The target is a YCII-related domain-containing protein from Devosiaceae: MKFLTMVKTLNPEVARQPPQALMQAIVQLGMEAGARMTETGGMSLAGTVSTRQGQLLTDGPFAEAKEMVGGYAIYELDSDAEIVRWTERFVELHRKHWPEWDGEVTILHLQQFNMAG

The starting binder is a nanobody: QGQLVESGGGLVQPGGSLRLSCADAGSIGEYYAMAWYRQAPGKERELVARIDRDGDTSYADFVKGRFTISRDNAKSTLYLQMNSLKPEDTAMYYCARLDLDGYNFRMYWGQGTRVTVSA

All structures and outcomes here are computed, and the verdicts reflect predicted interface quality with no experiment behind them. Residues are numbered sequentially along each chain, without an antibody numbering scheme.

The site centres on a target helix carrying M23, I26, V27, G30 and M31, a largely hydrophobic surface. Nearby lie a loop with G34 and A35 and a strand with T40, G41 and G42. The binder covers the helix with L98, L100, F105 and M107 from CDR3, helped by A33 from CDR1 and R50 from CDR2. Its framework residues Y37 and W109 meet the loop, while its Y103 reaches the strand. Each variant carries mutations in the binder and is compared with the parent, the best design so far.

Does R53->L improve predicted complementarity at the interface?

Prediction: No, modelled binding worsens. Binder R53, in CDR2, has no stable contact with the target, yet the leucine variant cannot be placed with confidence. The contacts do not explain the loss, and arginine stays.

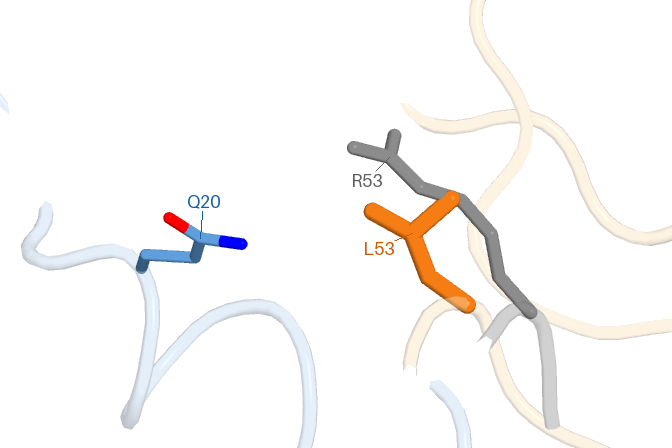
R53->L near target Q20, with the old side chain in gray, the new one in orange and target residues in blue. Each close-up shows one of several predicted models, with close polar atoms joined by dashes; a bond that most other predictions lack is treated as absent in the text.

Can you tell whether D56->S improves or worsens predicted binding?

Prediction: Neither; it looks neutral. This CDR2 aspartate makes no lasting contact, and the serine variant has no reliable pose. The negative charge seems to matter little here, but removing it gains nothing, so the parent is kept.

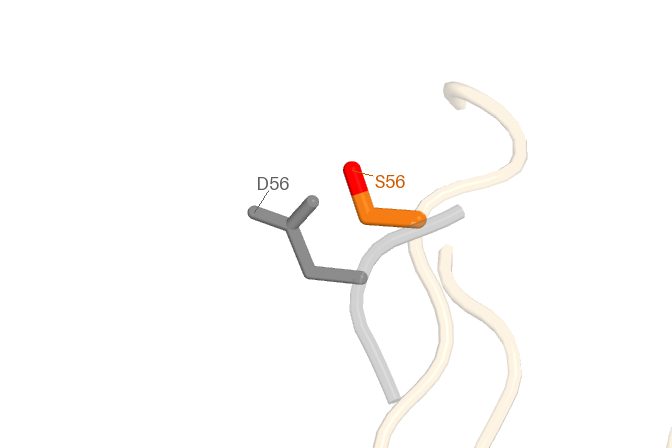
D56->S, with no target residue near enough to be drawn.

What does F105->H do to predicted affinity for the target?

Prediction: It reduces it. Binder F105 lies against target M23, I26, V27 and T40, spanning helix and strand. With histidine, the pose is uncertain. Histidine keeps an aromatic ring but is more polar, which probably suits this greasy patch poorly.

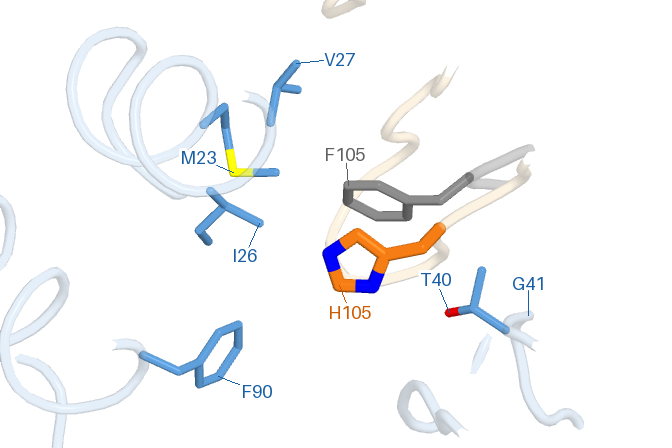
F105->H among target M23, I26, V27, T40, G41 and F90.

Would M34->K make the binder better?

Prediction: Probably not; it looks unchanged. Binder M34, in CDR1, only grazes target M31, and lysine makes no steady contact at all. Elsewhere, binder F105 picks up packing against target M31. These small shifts bring no net benefit, and the mutation is not carried forward.

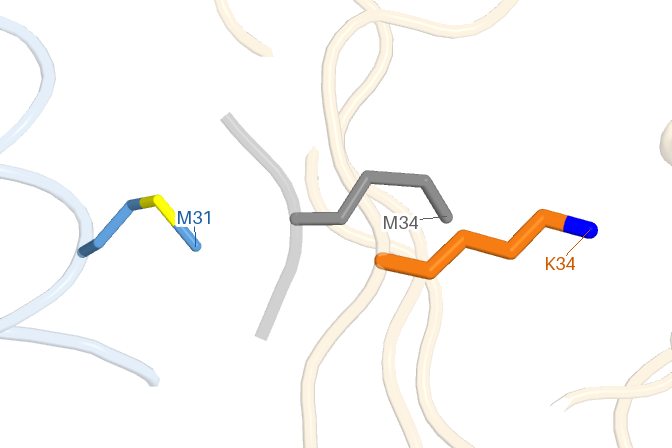
Binder M34->K beside target M31.

Is the M107->Q variant a predicted improvement over the parent?

Prediction: No, it is a step backward. Binder M107, in CDR3, rests against target M31, one methionine on another. Glutamine has a similar length but ends in a polar amide, and the variant gives no dependable pose. A likely reading is that this contact needs nonpolar character as well as reach.

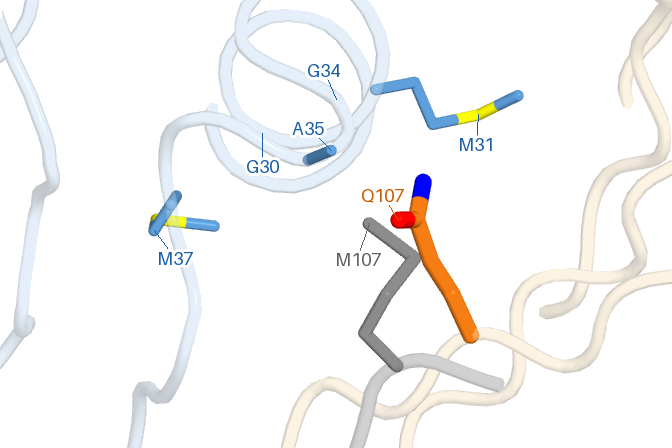
M107->Q with target G30, M31, G34, A35 and M37.

Would one anticipate that the L98->R variant binds less well than the parent?

Prediction: Yes, weaker binding is anticipated. Binder L98 sits on target V27, G30 and M31, where the glycine lets a side chain come close to the helix. The arginine variant has no trustworthy placement. Burying a long, charged side chain here would probably cost it favourable contact with water and offer little in return.

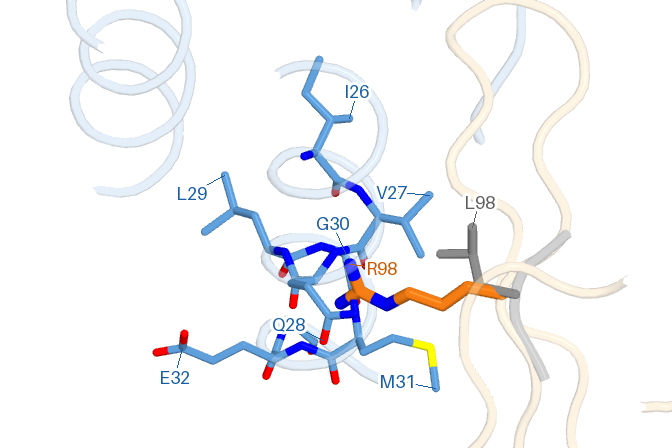
L98->R, overlaid on the parent's pose, with target residues I26 through A33.

Do Y31->P and L98->E together improve the predicted fit to the target?

Prediction: No, computed binding worsens. Binder Y31, in CDR1, has no steady contact, whereas L98 covers target V27, G30 and M31. The variant's pose is unresolved. Glutamate brings charge to a nonpolar surface, and proline may distort CDR1, but the two effects cannot be separated.

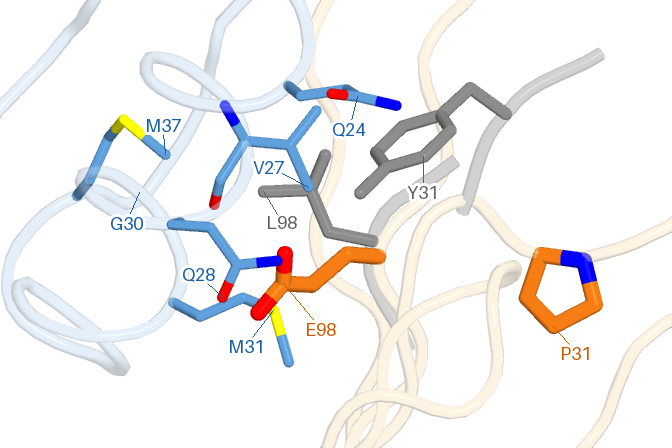
L98->E and Y31->P, overlaid on the parent's pose, with target Q24, V27, Q28, G30, M31 and M37.

Can you tell whether R53->N helps or harms modelled binding?

Prediction: It harms it. Binder R53 has no persistent target partner to lose, and the asparagine variant yields no clear pose to inspect. Both a hydrophobic and a polar replacement have now fared worse, so arginine may serve an indirect role that the contacts do not reveal.

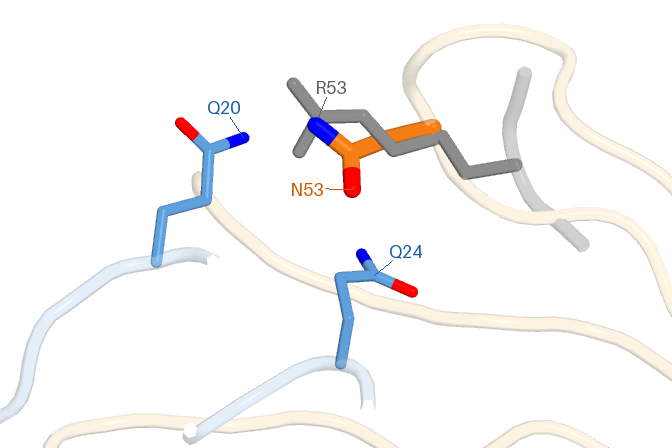
R53->N near target Q20 and Q24.

A basic question: what does L98->T do to predicted affinity?

Prediction: It leaves it about where it is. Whether threonine keeps leucine's contacts with target V27, G30 and M31 is unknown, since its pose is uncertain. The position appears to tolerate a small, uncharged side chain better than it does arginine. The parent retains leucine.

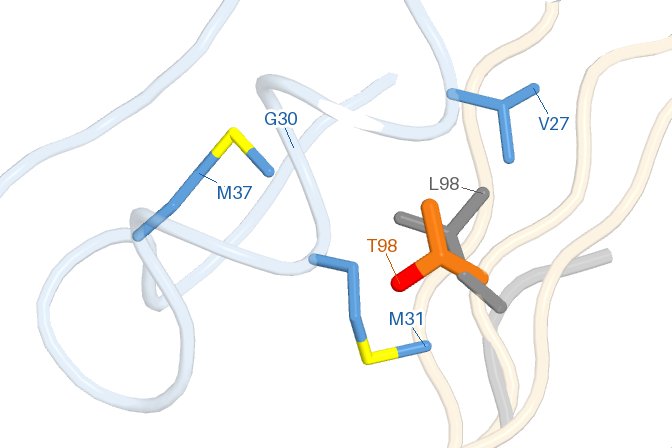
L98->T facing target V27, G30, M31 and M37.

Would R53->D with L98->K make the binder better?

Prediction: Probably not; it looks worse. One mutation reverses a CDR2 charge that has no steady target contact, and the other puts a charge where leucine meets target V27, G30 and M31. No convincing pose emerges. Single mutations at each position have already done harm, so either could be responsible.

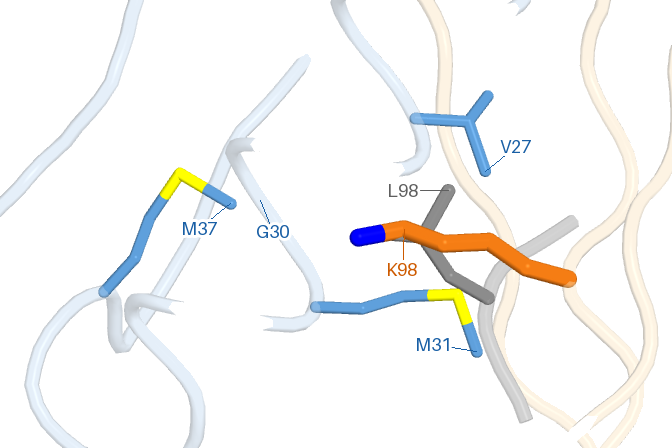
L98->K facing target V27, G30, M31 and M37.

Is the F105->N variant expected to bind better than the parent?

Prediction: No, it falls behind. A short, polar amide replaces the ring that covers target M23, I26, V27 and T40, and the binder cannot be positioned reliably. Taken with the histidine result, this suggests that polarity is unwelcome at binder position 105.

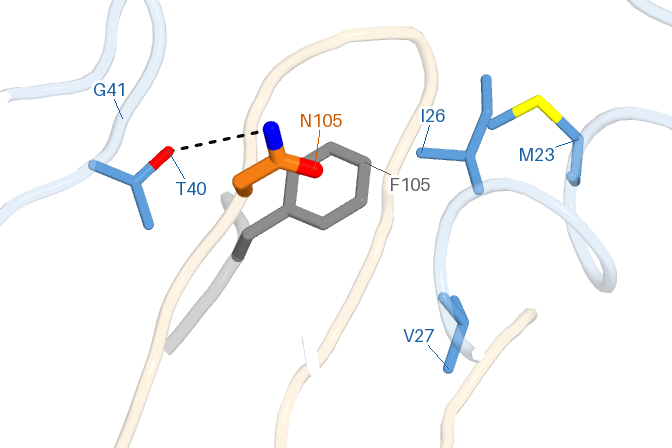
F105->N among target M23, I26, V27, T40 and G41.

Would one expect the A33->Q variant to bind less well than the parent?

Prediction: Yes, weaker binding is expected. Binder A33, in CDR1, touches target M31 with just a methyl group. The glutamine variant has no settled pose. Its longer side chain may crowd a methionine already surrounded by binder Y37, R50, L98 and M107.

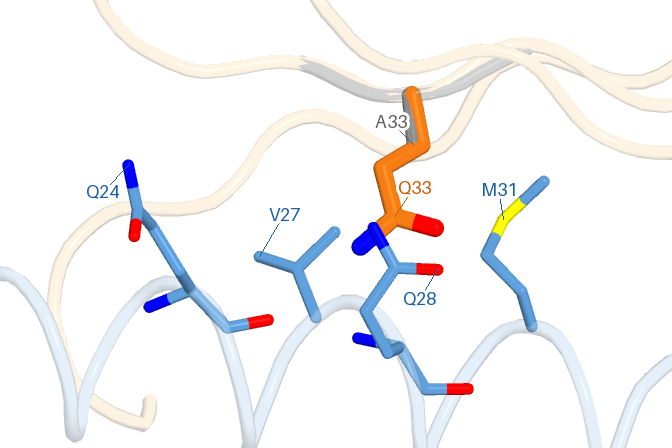
Binder A33->Q, overlaid on the parent's pose, with target Q24, V27, Q28 and M31.

Do Y31->V and D54->T improve modelled complementarity?

Prediction: No, predicted binding probably worsens, though there is some doubt. Binder Y31 has no stable contact, and D54, in CDR2, only brushes target Q24. With so little contact beforehand and no secure pose afterward, the cause remains open. Neither mutation is kept.

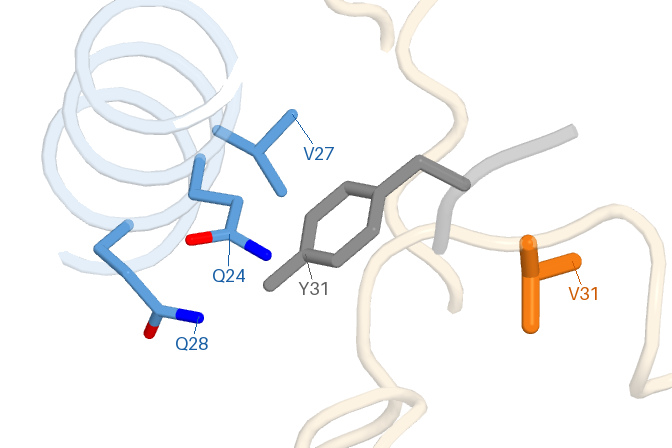
Y31->V, overlaid on the parent's pose, with target Q24, V27 and Q28.

Can you tell whether Y103->Q improves or worsens computed binding?

Prediction: It worsens it. Binder Y103, in CDR3, forms a backbone-to-backbone hydrogen bond with target G42. Glutamine could in principle make the same bond, yet the variant cannot be confidently placed. That contact alone does not explain the result; perhaps the ring helps position the loop.

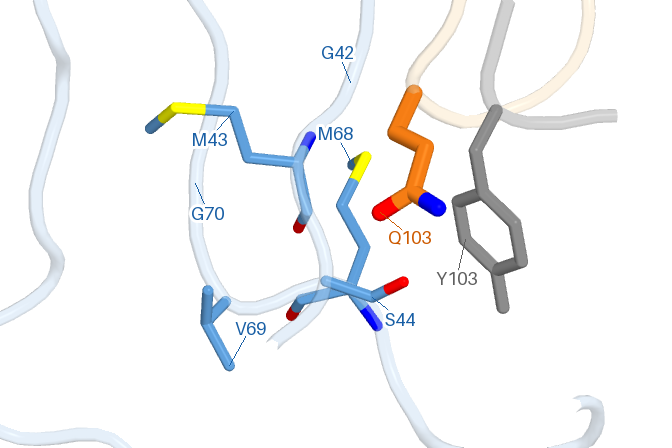
Y103->Q, overlaid on the parent's pose, with target G42, M43, S44, M68, V69 and G70.

What does A33->I do to expected affinity?

Prediction: It reduces it. Alanine's contact with target M31 gives way to an uncertain pose, even though isoleucine is chemically a good partner for methionine. Since polar glutamine and nonpolar isoleucine both do worse, limited room is the simplest inference.

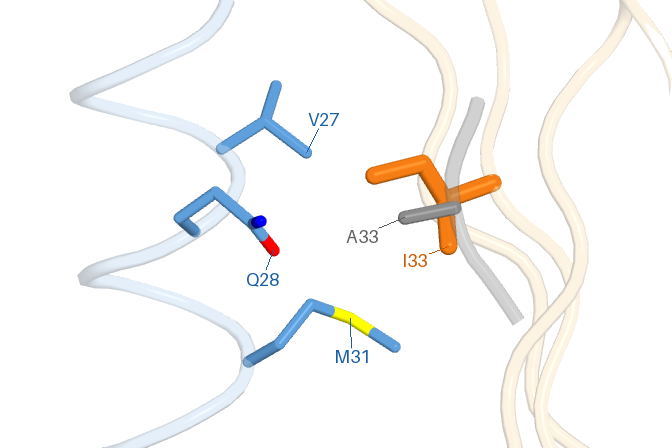
Binder A33->I beside target V27, Q28 and M31.

Would F105->L make the binder better?

Prediction: Probably, yes; it looks better, and this variant becomes the parent. Leucine keeps the contacts with target I26 and T40, gives up M23 and V27, and adds M37. Other binder residues gain packing too, Y31 against target M23 and L100 against target I26.

Unlike histidine and asparagine, leucine is wholly nonpolar. Its smaller, branched shape may preserve hydrophobic burial while letting the surrounding loops settle against the helix.

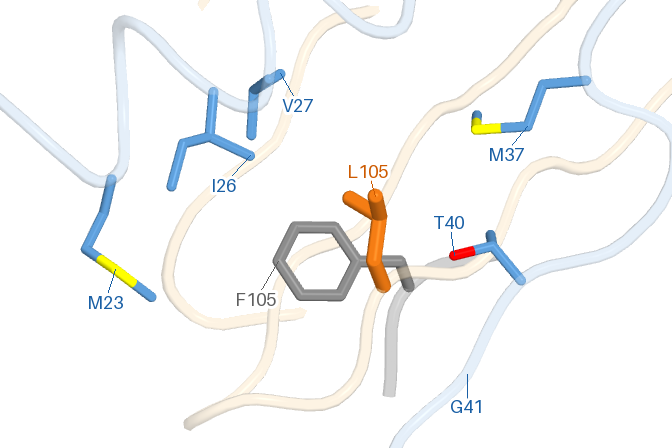
F105->L among target M23, I26, V27, M37, T40 and G41.

Is the variant with Y32->S and N104->D a predicted improvement over the parent?

Prediction: Yes, a large one, and both mutations join L105 in the new parent. In CDR1, binder Y32 has a backbone hydrogen bond to target Q24, whereas serine merely skims target V27. In CDR3, aspartate keeps asparagine's hydrogen bond to the backbone of target G42 and adds packing against G41, G42 and M68.

Further off, binder Y103 gains contact with target V7 and a hydrogen bond to target W101, and binder framework residue E44 forms a salt bridge with target R36. Aspartate is a strong hydrogen-bond acceptor and may anchor CDR3 on the strand, while serine may free room near the helix. Neither mutation is tested alone, so the gain belongs to the pair.

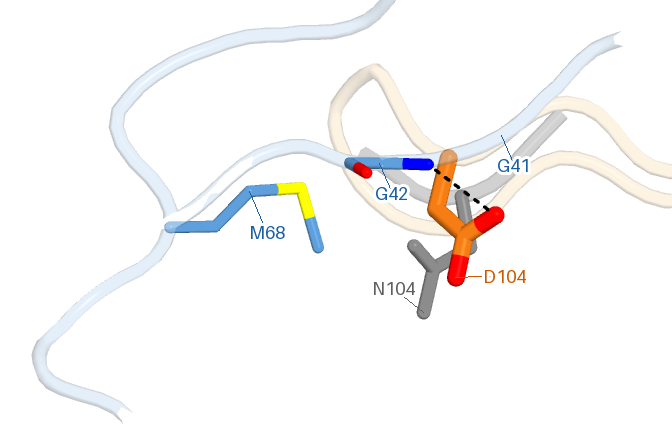
N104->D with target G41, G42 and M68.

Would one anticipate that the D104->T variant binds less well than the parent?

Prediction: Yes, much weaker binding is anticipated. Threonine still touches target G41 but loses the hydrogen bond to G42 and the packing against G42 and M68. Its neighbours suffer too. Binder Y103 loses its contact with target G70 and its hydrogen bond to W101, and binder L105 loses its backbone bond with target G41.

A contact gained between binder M107 and target M31 does not compensate. Threonine branches close to the backbone and lacks the carbonyl-type oxygen shared by aspartate and asparagine, so it plausibly unsettles this whole stretch of CDR3. Aspartate stays.

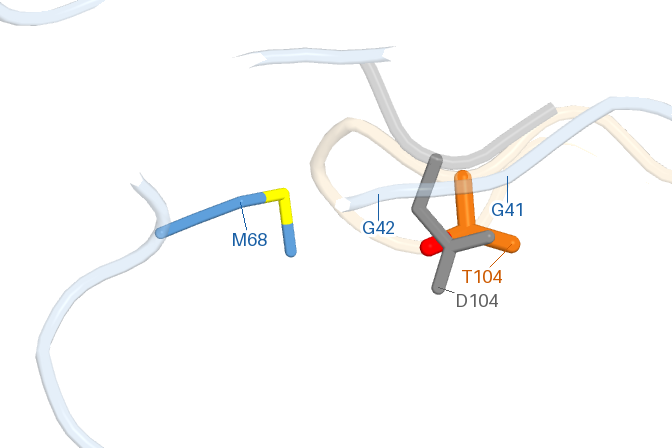
D104->T with target G41, G42 and M68.

Does L100->F improve predicted complementarity at the interface?

Prediction: No, modelled binding worsens sharply, and leucine is retained. At this CDR3 position, phenylalanine meets the same target residues as leucine: M23, I26 and V27. The losses appear elsewhere, in the salt bridge from binder E44 to target R36 and the hydrogen bond from binder Y103 to target W101. The bulkier ring may shift the binder enough to break polar contacts that depend on close geometry.

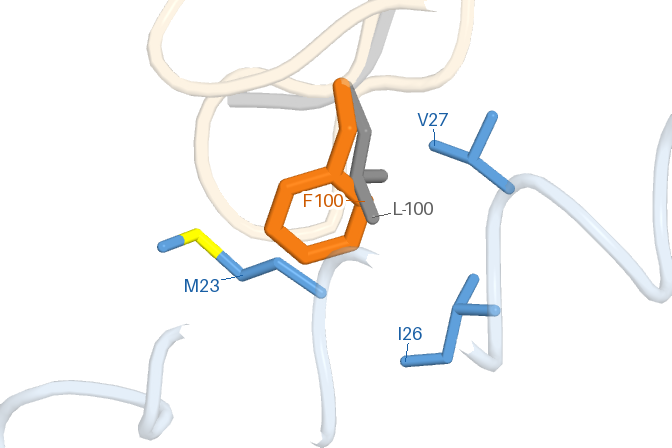
L100->F against target M23, I26 and V27.

The best design overall carries Y32->S, N104->D and F105->L, has a confidently modelled interface, and is predicted to bind far better than the start: QGQLVESGGGLVQPGGSLRLSCADAGSIGEYSAMAWYRQAPGKERELVARIDRDGDTSYADFVKGRFTISRDNAKSTLYLQMNSLKPEDTAMYYCARLDLDGYDLRMYWGQGTRVTVSA

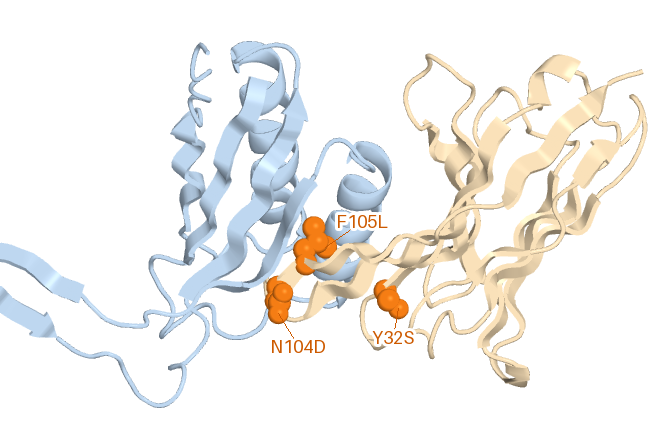
The whole final complex, with the target in pale blue, the binder in pale orange and side chains that differ from the start as orange spheres.

What, then, does this target want from a binder? Over its helix, the predictions favor medium-sized hydrophobic side chains. Binder L98 and L100 cover target M23, I26, V27, G30 and M31, while binder L105 rests on neighbouring target M37 and T40. A small alanine at binder position 33 suits the space beside target M31. Binder Y37 hydrogen-bonds to that methionine's backbone, R50 packs alongside, and M107 and W109 cover target G34.

Along the strand, the predictions favor a well-placed run of CDR3 hydrogen bonds. Binder D104, introduced together with S32, bonds to the backbone of target G42, and the backbone of binder L105 bonds to target T40 and G41. Tyrosine at binder position 103 offers both a ring and a hydroxyl, packing against target V7, G70 and F90 and hydrogen-bonding to H94 and W101. In the framework, acidic E44 pairs with target R36.

The predictions argue against polar replacements at binder positions 105 and 107, a long charged residue at 98, extra bulk at 33 or 100, glutamine at 103 and threonine at 104. They also favor keeping binder R53, although no direct contact explains why.